Side-chain replacements in a minibinder for ribosomal protein bS20

The target was small ribosomal subunit protein bS20 from Verrucomicrobiota.

Target sequence: MANTKASLKDIRQIEKRTEHNKQVRSRLKTLARKVKAARATGDSDQAKSAARDYIAASDKAAKSSIIHPNKANRHKASVSDLVR

Starting binder sequence: GEEEEEEELLKLYAKILKDLVEDASDDALEDGESIIADEEIKEDFKYNFKQISKLSSPVVEEVADELFEAYKKRVKELRQ

Predicted structure:
Amino acid sequence: MANTKASLKDIRQIEKRTEHNKQVRSRLKTLARKVKAARATGDSDQAKSAARDYIAASDKAAKSSIIHPNKANRHKASVSDLVR
Amino acid sequence: GEEEEEEELLKLYAKILKDLVEDASDDALEDGESIIADEEIKEDFKYNFKQISKLSSPVVEEVADELFEAYKKRVKELRQ
Repeated sequence: MANTKASLKDIRQIEKRTEHNKQVRSRLKTLARKVKAARATGDSDQAKSAARDYIAASDKAAKSSIIHPNKANRHKASVSDLVR
Repeated sequence: GEEEEEEELLKLYAKILKDLVEDASDDALEDGESIIADEEIKEDFKYNFKQISKLSSPVVEEVADELFEAYKKRVKELRQ
């Protein structure tokens, strides 16, 4: 049956929530790329700064139910060496 | 009219689902998530779709299965 069809009203709500979530995810991607770039150039201060921001944004996104808590934990683990 | 609005909303829905798949597959190709168990990827789709749709669990599971299959196909294509 139409289990995969959202109603037209549902689609508008889905679009609204998706737009907000895209902004959050875009920032997470930007921060992840900043960490990667800073590691590649050896800019330790920038790498640590971007890592702290990445962890904070990941935690906030998980609290808002935008990303799965396991995904947030994977994000934080990927930069844990930089946040001593 | 109403028919044009419905068509546009259905196109928007399809784009939203496609973007979810692309975001996940792009993440898999960009470091940090290159080795993630299939179950975790599917759980991520289920979590993400439930959060944006607020639909019932059977519907969310069905959509998540479809997204996961599309994800696997896209990742395979991108590795070529």

All structures and effects described here came from computed predictions, and none was confirmed by experiment.

The first design changed the binder's Ile16 to His and Lys54 to Asp. Ile16, in helix 1, had rested against the target's Ile14, Glu15 and Thr18, and the loop residue Lys54 against its Arg17. Benchmarked against the starting binder, which served as the template, the variant ranked lower for predicted binding. The binder moved, His16 kept only Thr18, and Asp54 hardly reached Arg17. Lost nonpolar contact may have outweighed the more suitable charge.

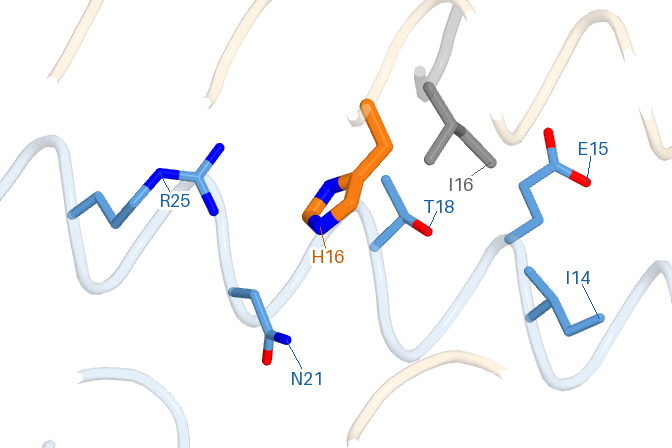
Ile16 to His near target Ile14, Glu15 and Thr18, with the old side chain gray, the new one orange and target residues blue. In every panel, a dashed line is a polar contact in that particular model; some don't hold up in repeat predictions, and the text doesn't count them.

The next design made the replacements Tyr13 to Phe in helix 1 and Ser53 to Gly in helix 2. Both old residues had touched target Ile14, and Tyr13 also met Ile11. Following these changes, predicted binding was greatly reduced. The binder settled differently, and neither new residue held a lasting contact. Glycine may have loosened its helix, though the missing tyrosine hydroxyl could also have mattered.

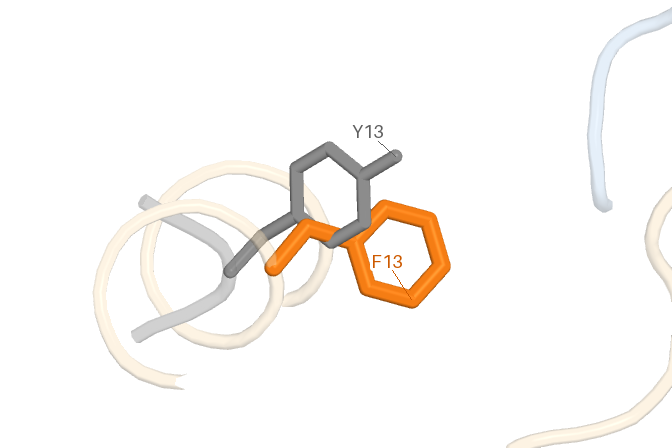
Tyr13 to Phe, with the old binder laid onto the new pose and no target residue close enough to draw.

Asp23 to Asn, in helix 1, came with Glu40 to Ile, in helix 2. These acids had formed salt bridges with target Lys29 and Arg74, respectively. Of the two sequences, the template was predicted to be much the better binder. Both neutral side chains merely grazed the former partners, and the binder shifted. This face of the target is strongly basic, so removing two complementary charges was a plausible cause.

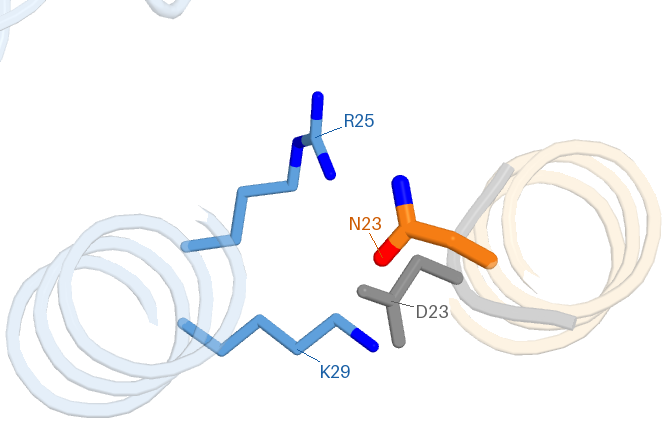
Asp23 to Asn beside target Arg25 and Lys29.

Another design combined Glu33 to Leu with Glu40 to Thr. Glu33, in a loop, had only brushed target His75, while Glu40 paired with Arg74. The replacements left the modelled hold on the target far looser than the template's. The binder could not be placed reliably, so there were no new contacts to interpret. A second setback involving Glu40 suggested that its charge mattered, although it was never replaced alone.

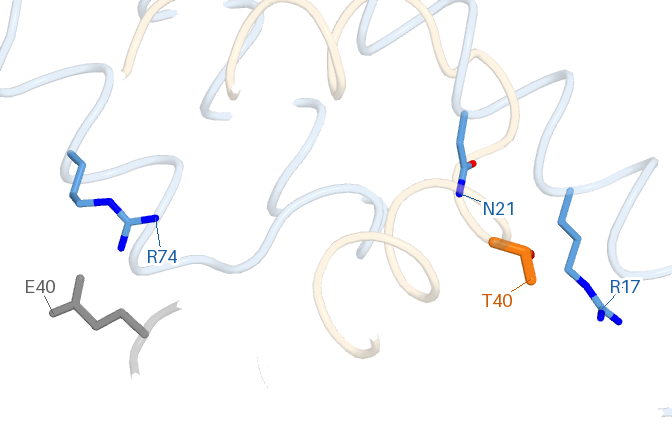
Glu40 to Thr, with the variant laid onto the earlier design's pose and target Arg17, Asn21 and Arg74 drawn.

Lys15 to Arg, in helix 1, was paired with Asn48 to Glu, in helix 2. Lys15 had sat near the like charge of target Lys22, and Asn48 had hydrogen bonded to target Arg25. With these replacements, predicted binding improved greatly, and the design became the template. In a rearranged complex, Arg15 touched target Thr18 and formed a salt bridge with target Glu19, while Glu48 paired with target Lys71. Trading a repulsion and a neutral bond for two charge pairs probably helped, though neither replacement could be credited separately.

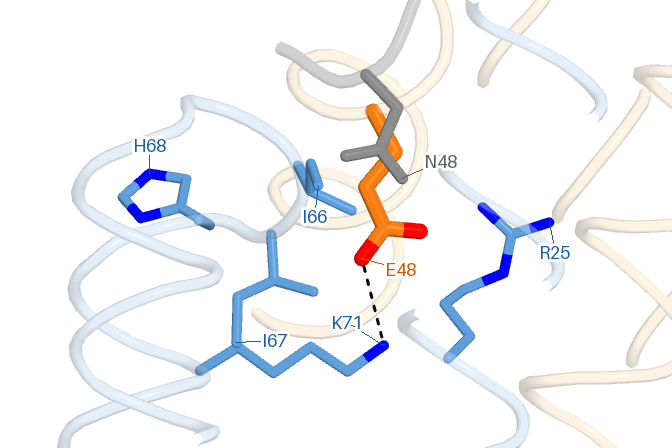
Asn48 to Glu among target Arg25, Ile66, His68 and Lys71.

In helix 1, the following design changed Asp23 to Glu and Glu30 to Ala. Asp23 had been pairing with target Arg25, Lys29 and Lys71, and Glu30 had a salt bridge with target Arg33 and a backbone hydrogen bond with Lys36. The variant was predicted to perform on a par with the template, which was retained. Glu23 kept the Arg25 bridge, while Ala30 only skimmed Lys36. Either acid seemed acceptable at position 23, and the charge at 30 appeared dispensable.

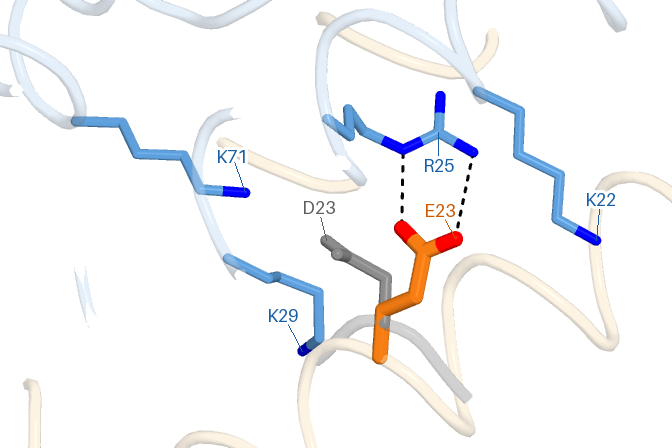
Asp23 to Glu near target Lys22, Arg25, Lys29 and Lys71.

Ile16 to Leu and Glu48 to Tyr then altered the residues contacting target Thr18 and Lys71, respectively. Compared with the template, this design ranked far lower for predicted binding, and no dependable arrangement of the complex emerged. Tyrosine could not supply the charge that paired with Lys71, but leucine's different branching might also have fitted poorly.

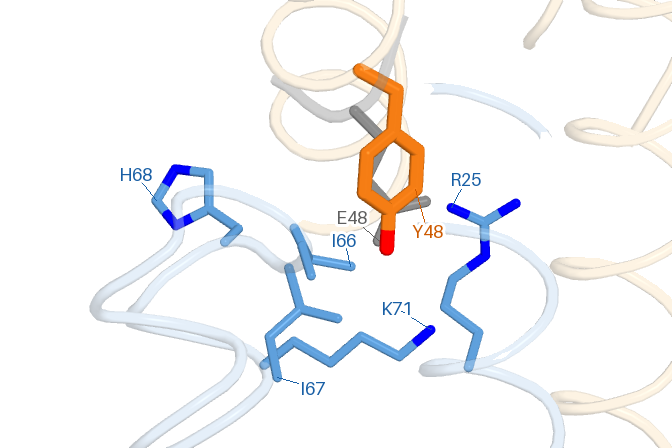
Glu48 to Tyr near target Arg25, Ile66, His68 and Lys71.

Two neighbors in helix 2 changed next, Gln51 to His and Ile52 to Phe. Each had a backbone hydrogen bond with target Arg17, and Gln51 also lay against Ser65. After these replacements, computed binding was reduced. His51 preserved both contacts, whereas Phe52 leaned on Arg17 and Thr18 without the hydrogen bond. The binder's Lys54 also lost touch with Arg17, so the rings may have been awkward to accommodate.

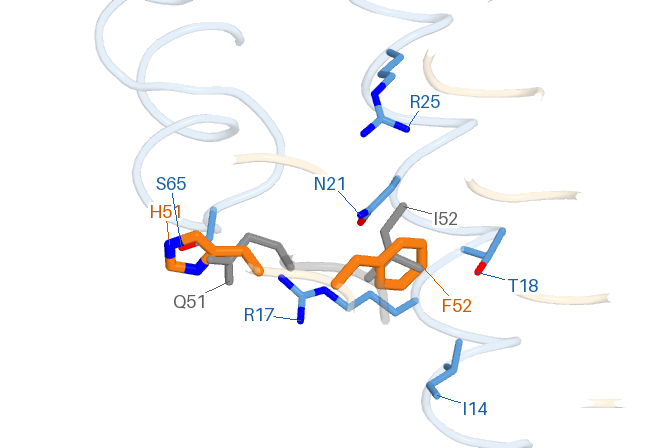
Gln51 to His and Ile52 to Phe near target Arg17, Thr18 and Ser65.

Glu5 to Gln was tested with Ile52 to Val. Glu5, early in helix 1, had touched target Leu8 and Ile11, while Ile52 had its backbone bond with Arg17. Between template and variant, neither was clearly the better predicted binder, so the template stayed. Gln5 kept the same nonpolar partners, which need no opposing charge. Val52 touched Arg17 without the bond, suggesting that its loss alone did not explain the phenylalanine result.

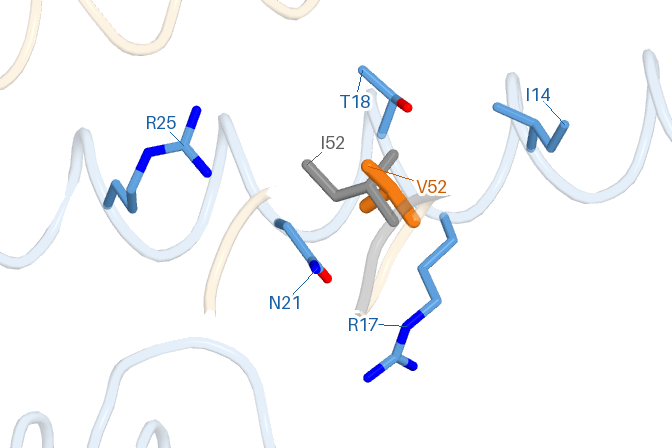
Ile52 to Val near target Ile14, Arg17 and Thr18.

The next replacements, both in helix 1, were Leu9 to Ile and Asp19 to Asn. Leu9 had contacted target Ile11, and Asp19 had a salt bridge with target Lys22. They left the predicted grip about as it was, and were not kept. Ile9 retained Ile11 and added Ala6, while Asn19 made only faint contacts. Either the Lys22 bridge contributed little or the added nonpolar contact offset its loss.

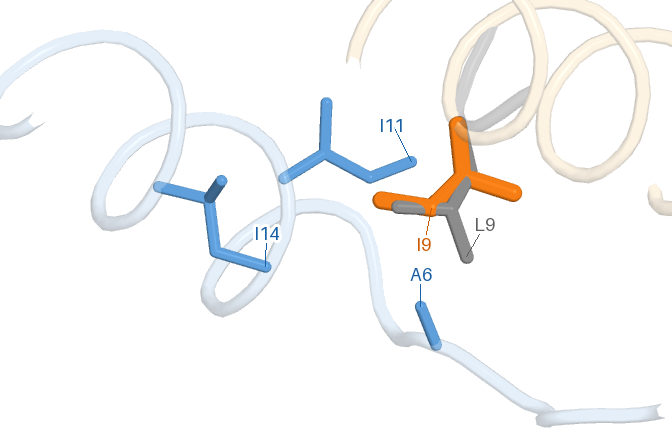
Leu9 to Ile beside target Ala6, Ile11 and Ile14.

Ile16 to Trp was combined with Ser53 to Met. Ile16 had rested on target Thr18, and Ser53 had been just within reach of target Ile14. With this pair, predicted binding weakened sharply. Trp16 still met Thr18 and Met53 pressed against Ile14, but the binder's Arg15 lost Thr18 and its Glu8 lost a salt bridge with target Arg12. The added bulk may have disturbed how helix 1 sat.

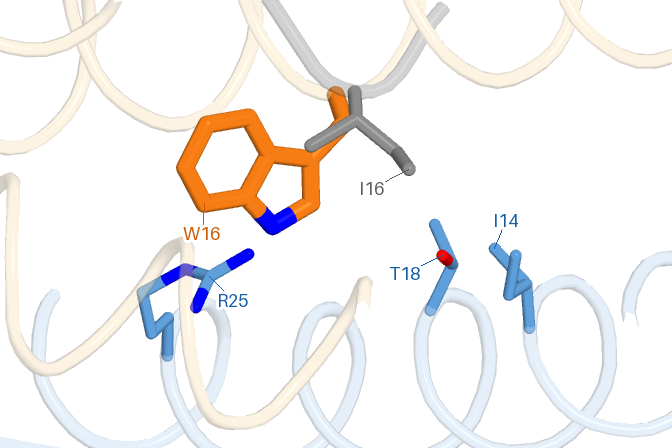
Ile16 to Trp near target Ile14, Thr18 and Arg25.

A further design changed Glu3 to Ala and Tyr47 to Gln. Glu3 had no regular partner, whereas Tyr47, in helix 2, lay across target Ser65, Ile67, His68 and Pro69. The variant was expected to perform about as well as the template, which remained in place. Ala3 stayed clear of the target, while Gln47 touched His68 and hydrogen bonded to the backbone of Ser65. Loops often expose backbone groups, and this polar bond may have compensated for the missing ring.

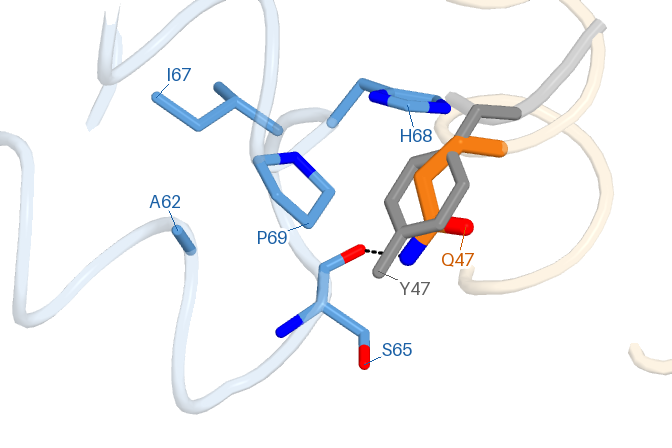
Tyr47 to Gln near target Ser65, Ile67, His68 and Pro69.

Glu30 to Ile came together with Glu43 to Arg. Glu30 had its salt bridge with target Arg33 and backbone bond with Lys36, while Glu43, in helix 2, scarcely reached target His68. Set against the template, the variant ranked higher for predicted binding and took its place. Ile30 kept the backbone bond and nestled against Ala32 and Arg33, while the binder's Asp26 took over the salt bridge. Arg43 met target His68 and Asn70, despite the like charge of Arg74 nearby. Closer packing at either site could have supplied the gain.

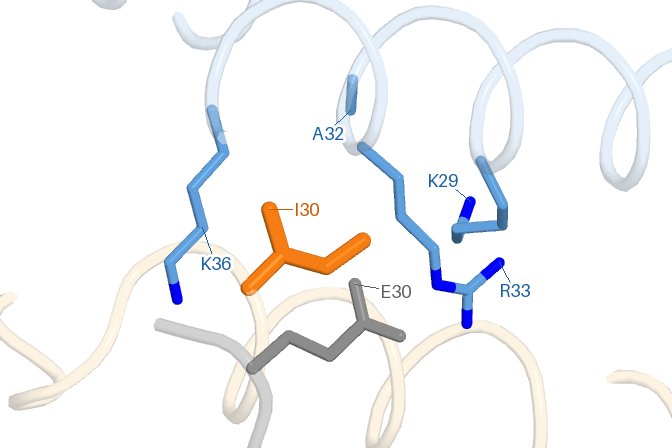
Glu30 to Ile among target Lys29, Ala32, Arg33 and Lys36.

On this template, Gln51 to Met was paired with Val63 to Pro. Gln51 had engaged target Arg17 and Ser65, and Val63, in helix 3, had grazed target Met1. Following the replacements, modelled binding was much reduced. The binder shifted, Met51 kept Ser65 but lost the Arg17 bond, and Pro63 had no consistent contact. Proline tends to disrupt helices, so either replacement could have been responsible.

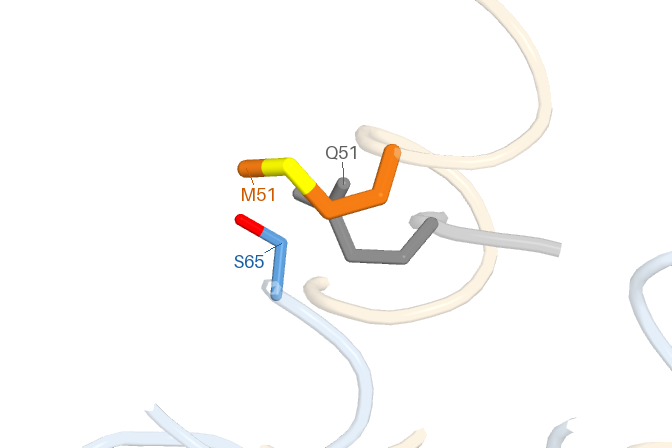
Gln51 to Met beside target Ser65.

Gln51 to Met was also tried with Asp31 to Glu, at a helix 1 position that had lacked a stable partner. Of the two binders, the template was by far the stronger in the prediction. Glu31 gained a salt bridge with target Arg74 and touched Ser78, but Met51 again lacked the Arg17 bond, and the binder's Glu8 and Leu9 lost target Ile11. Two large setbacks sharing methionine pointed toward position 51, without isolating it.

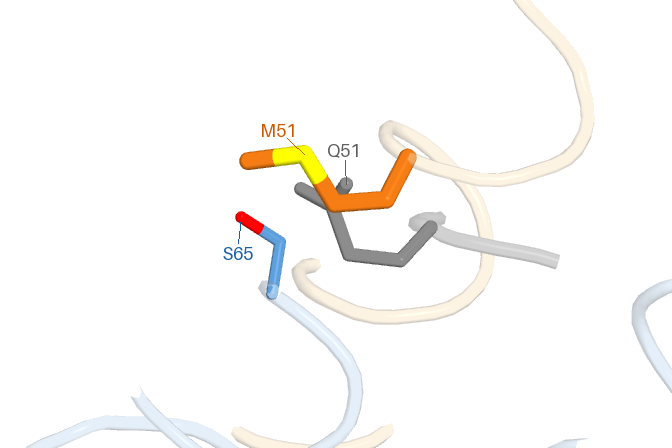
Gln51 to Met, from the design with Glu31, beside target Ser65.

Ser34 to Gly, in a loop, and Pro58 to Glu, in helix 3, replaced residues with no persistent target contact. They left the predicted hold looser than the template's. Neither new residue engaged the target, so direct contacts did not explain the result. Added backbone flexibility was one possibility, since the binder's Ile36 and Lys54 lost touch with target Arg74 and Arg17.

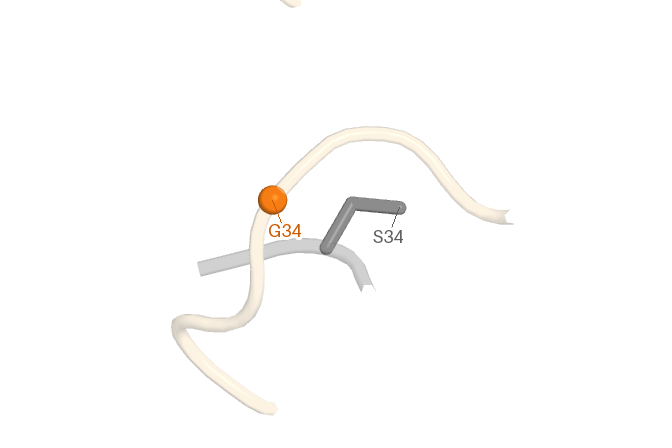
Ser34 to Gly, with no target residue close enough to draw.

The best design overall carried Lys15 to Arg, Glu30 to Ile, Glu43 to Arg and Asn48 to Glu. It was predicted to bind far better than the starting binder, with a confidently modelled interface.

Final binder sequence: GEEEEEEELLKLYARILKDLVEDASDDALIDGESIIADEEIKRDFKYEFKQISKLSSPVVEEVADELFEAYKKRVKELRQ

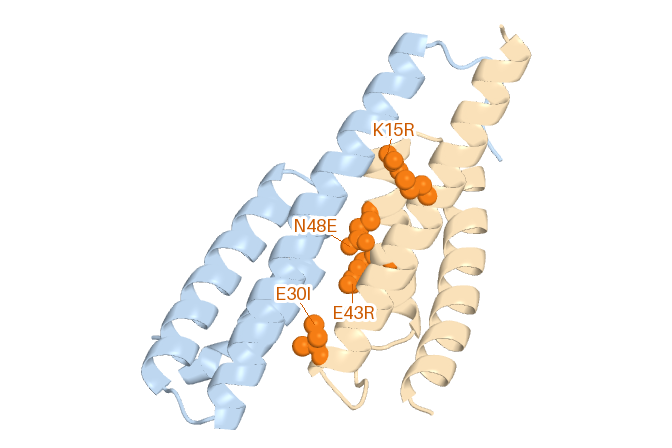
The final complex, with the target pale blue, the binder pale orange and side chains that differ from the start as orange spheres.

Because replacements came in pairs, the lessons for single positions remained inferences. The predictions favored acids facing the target's basic residues: the binder's Asp23 toward Lys29 and Lys71, Glu48 toward Lys71, Glu40 and Asp44 toward Arg74, and Asp26 toward Arg33. They also favored the binder's Arg15 and Ile16 beside target Thr18, nonpolar Ile30 against Ala32 and Arg33, long Arg43 at His68 and Asn70, and polar Gln51 between Arg17 and Ser65. The binder's Leu9 and Leu12 covered the target's Ile11 and Ile14, while position 47 accepted either tyrosine or glutamine and position 52 either isoleucine or valine.

The predictions argued against removing the negative charge at binder positions 23, 40 or 48, replacing Ile16 or Gln51, or putting a ring at 52. Designs that changed Ser53, introduced glycine, or added or removed proline in helix 3 also fared worse, even when the replaced residues lay away from the target.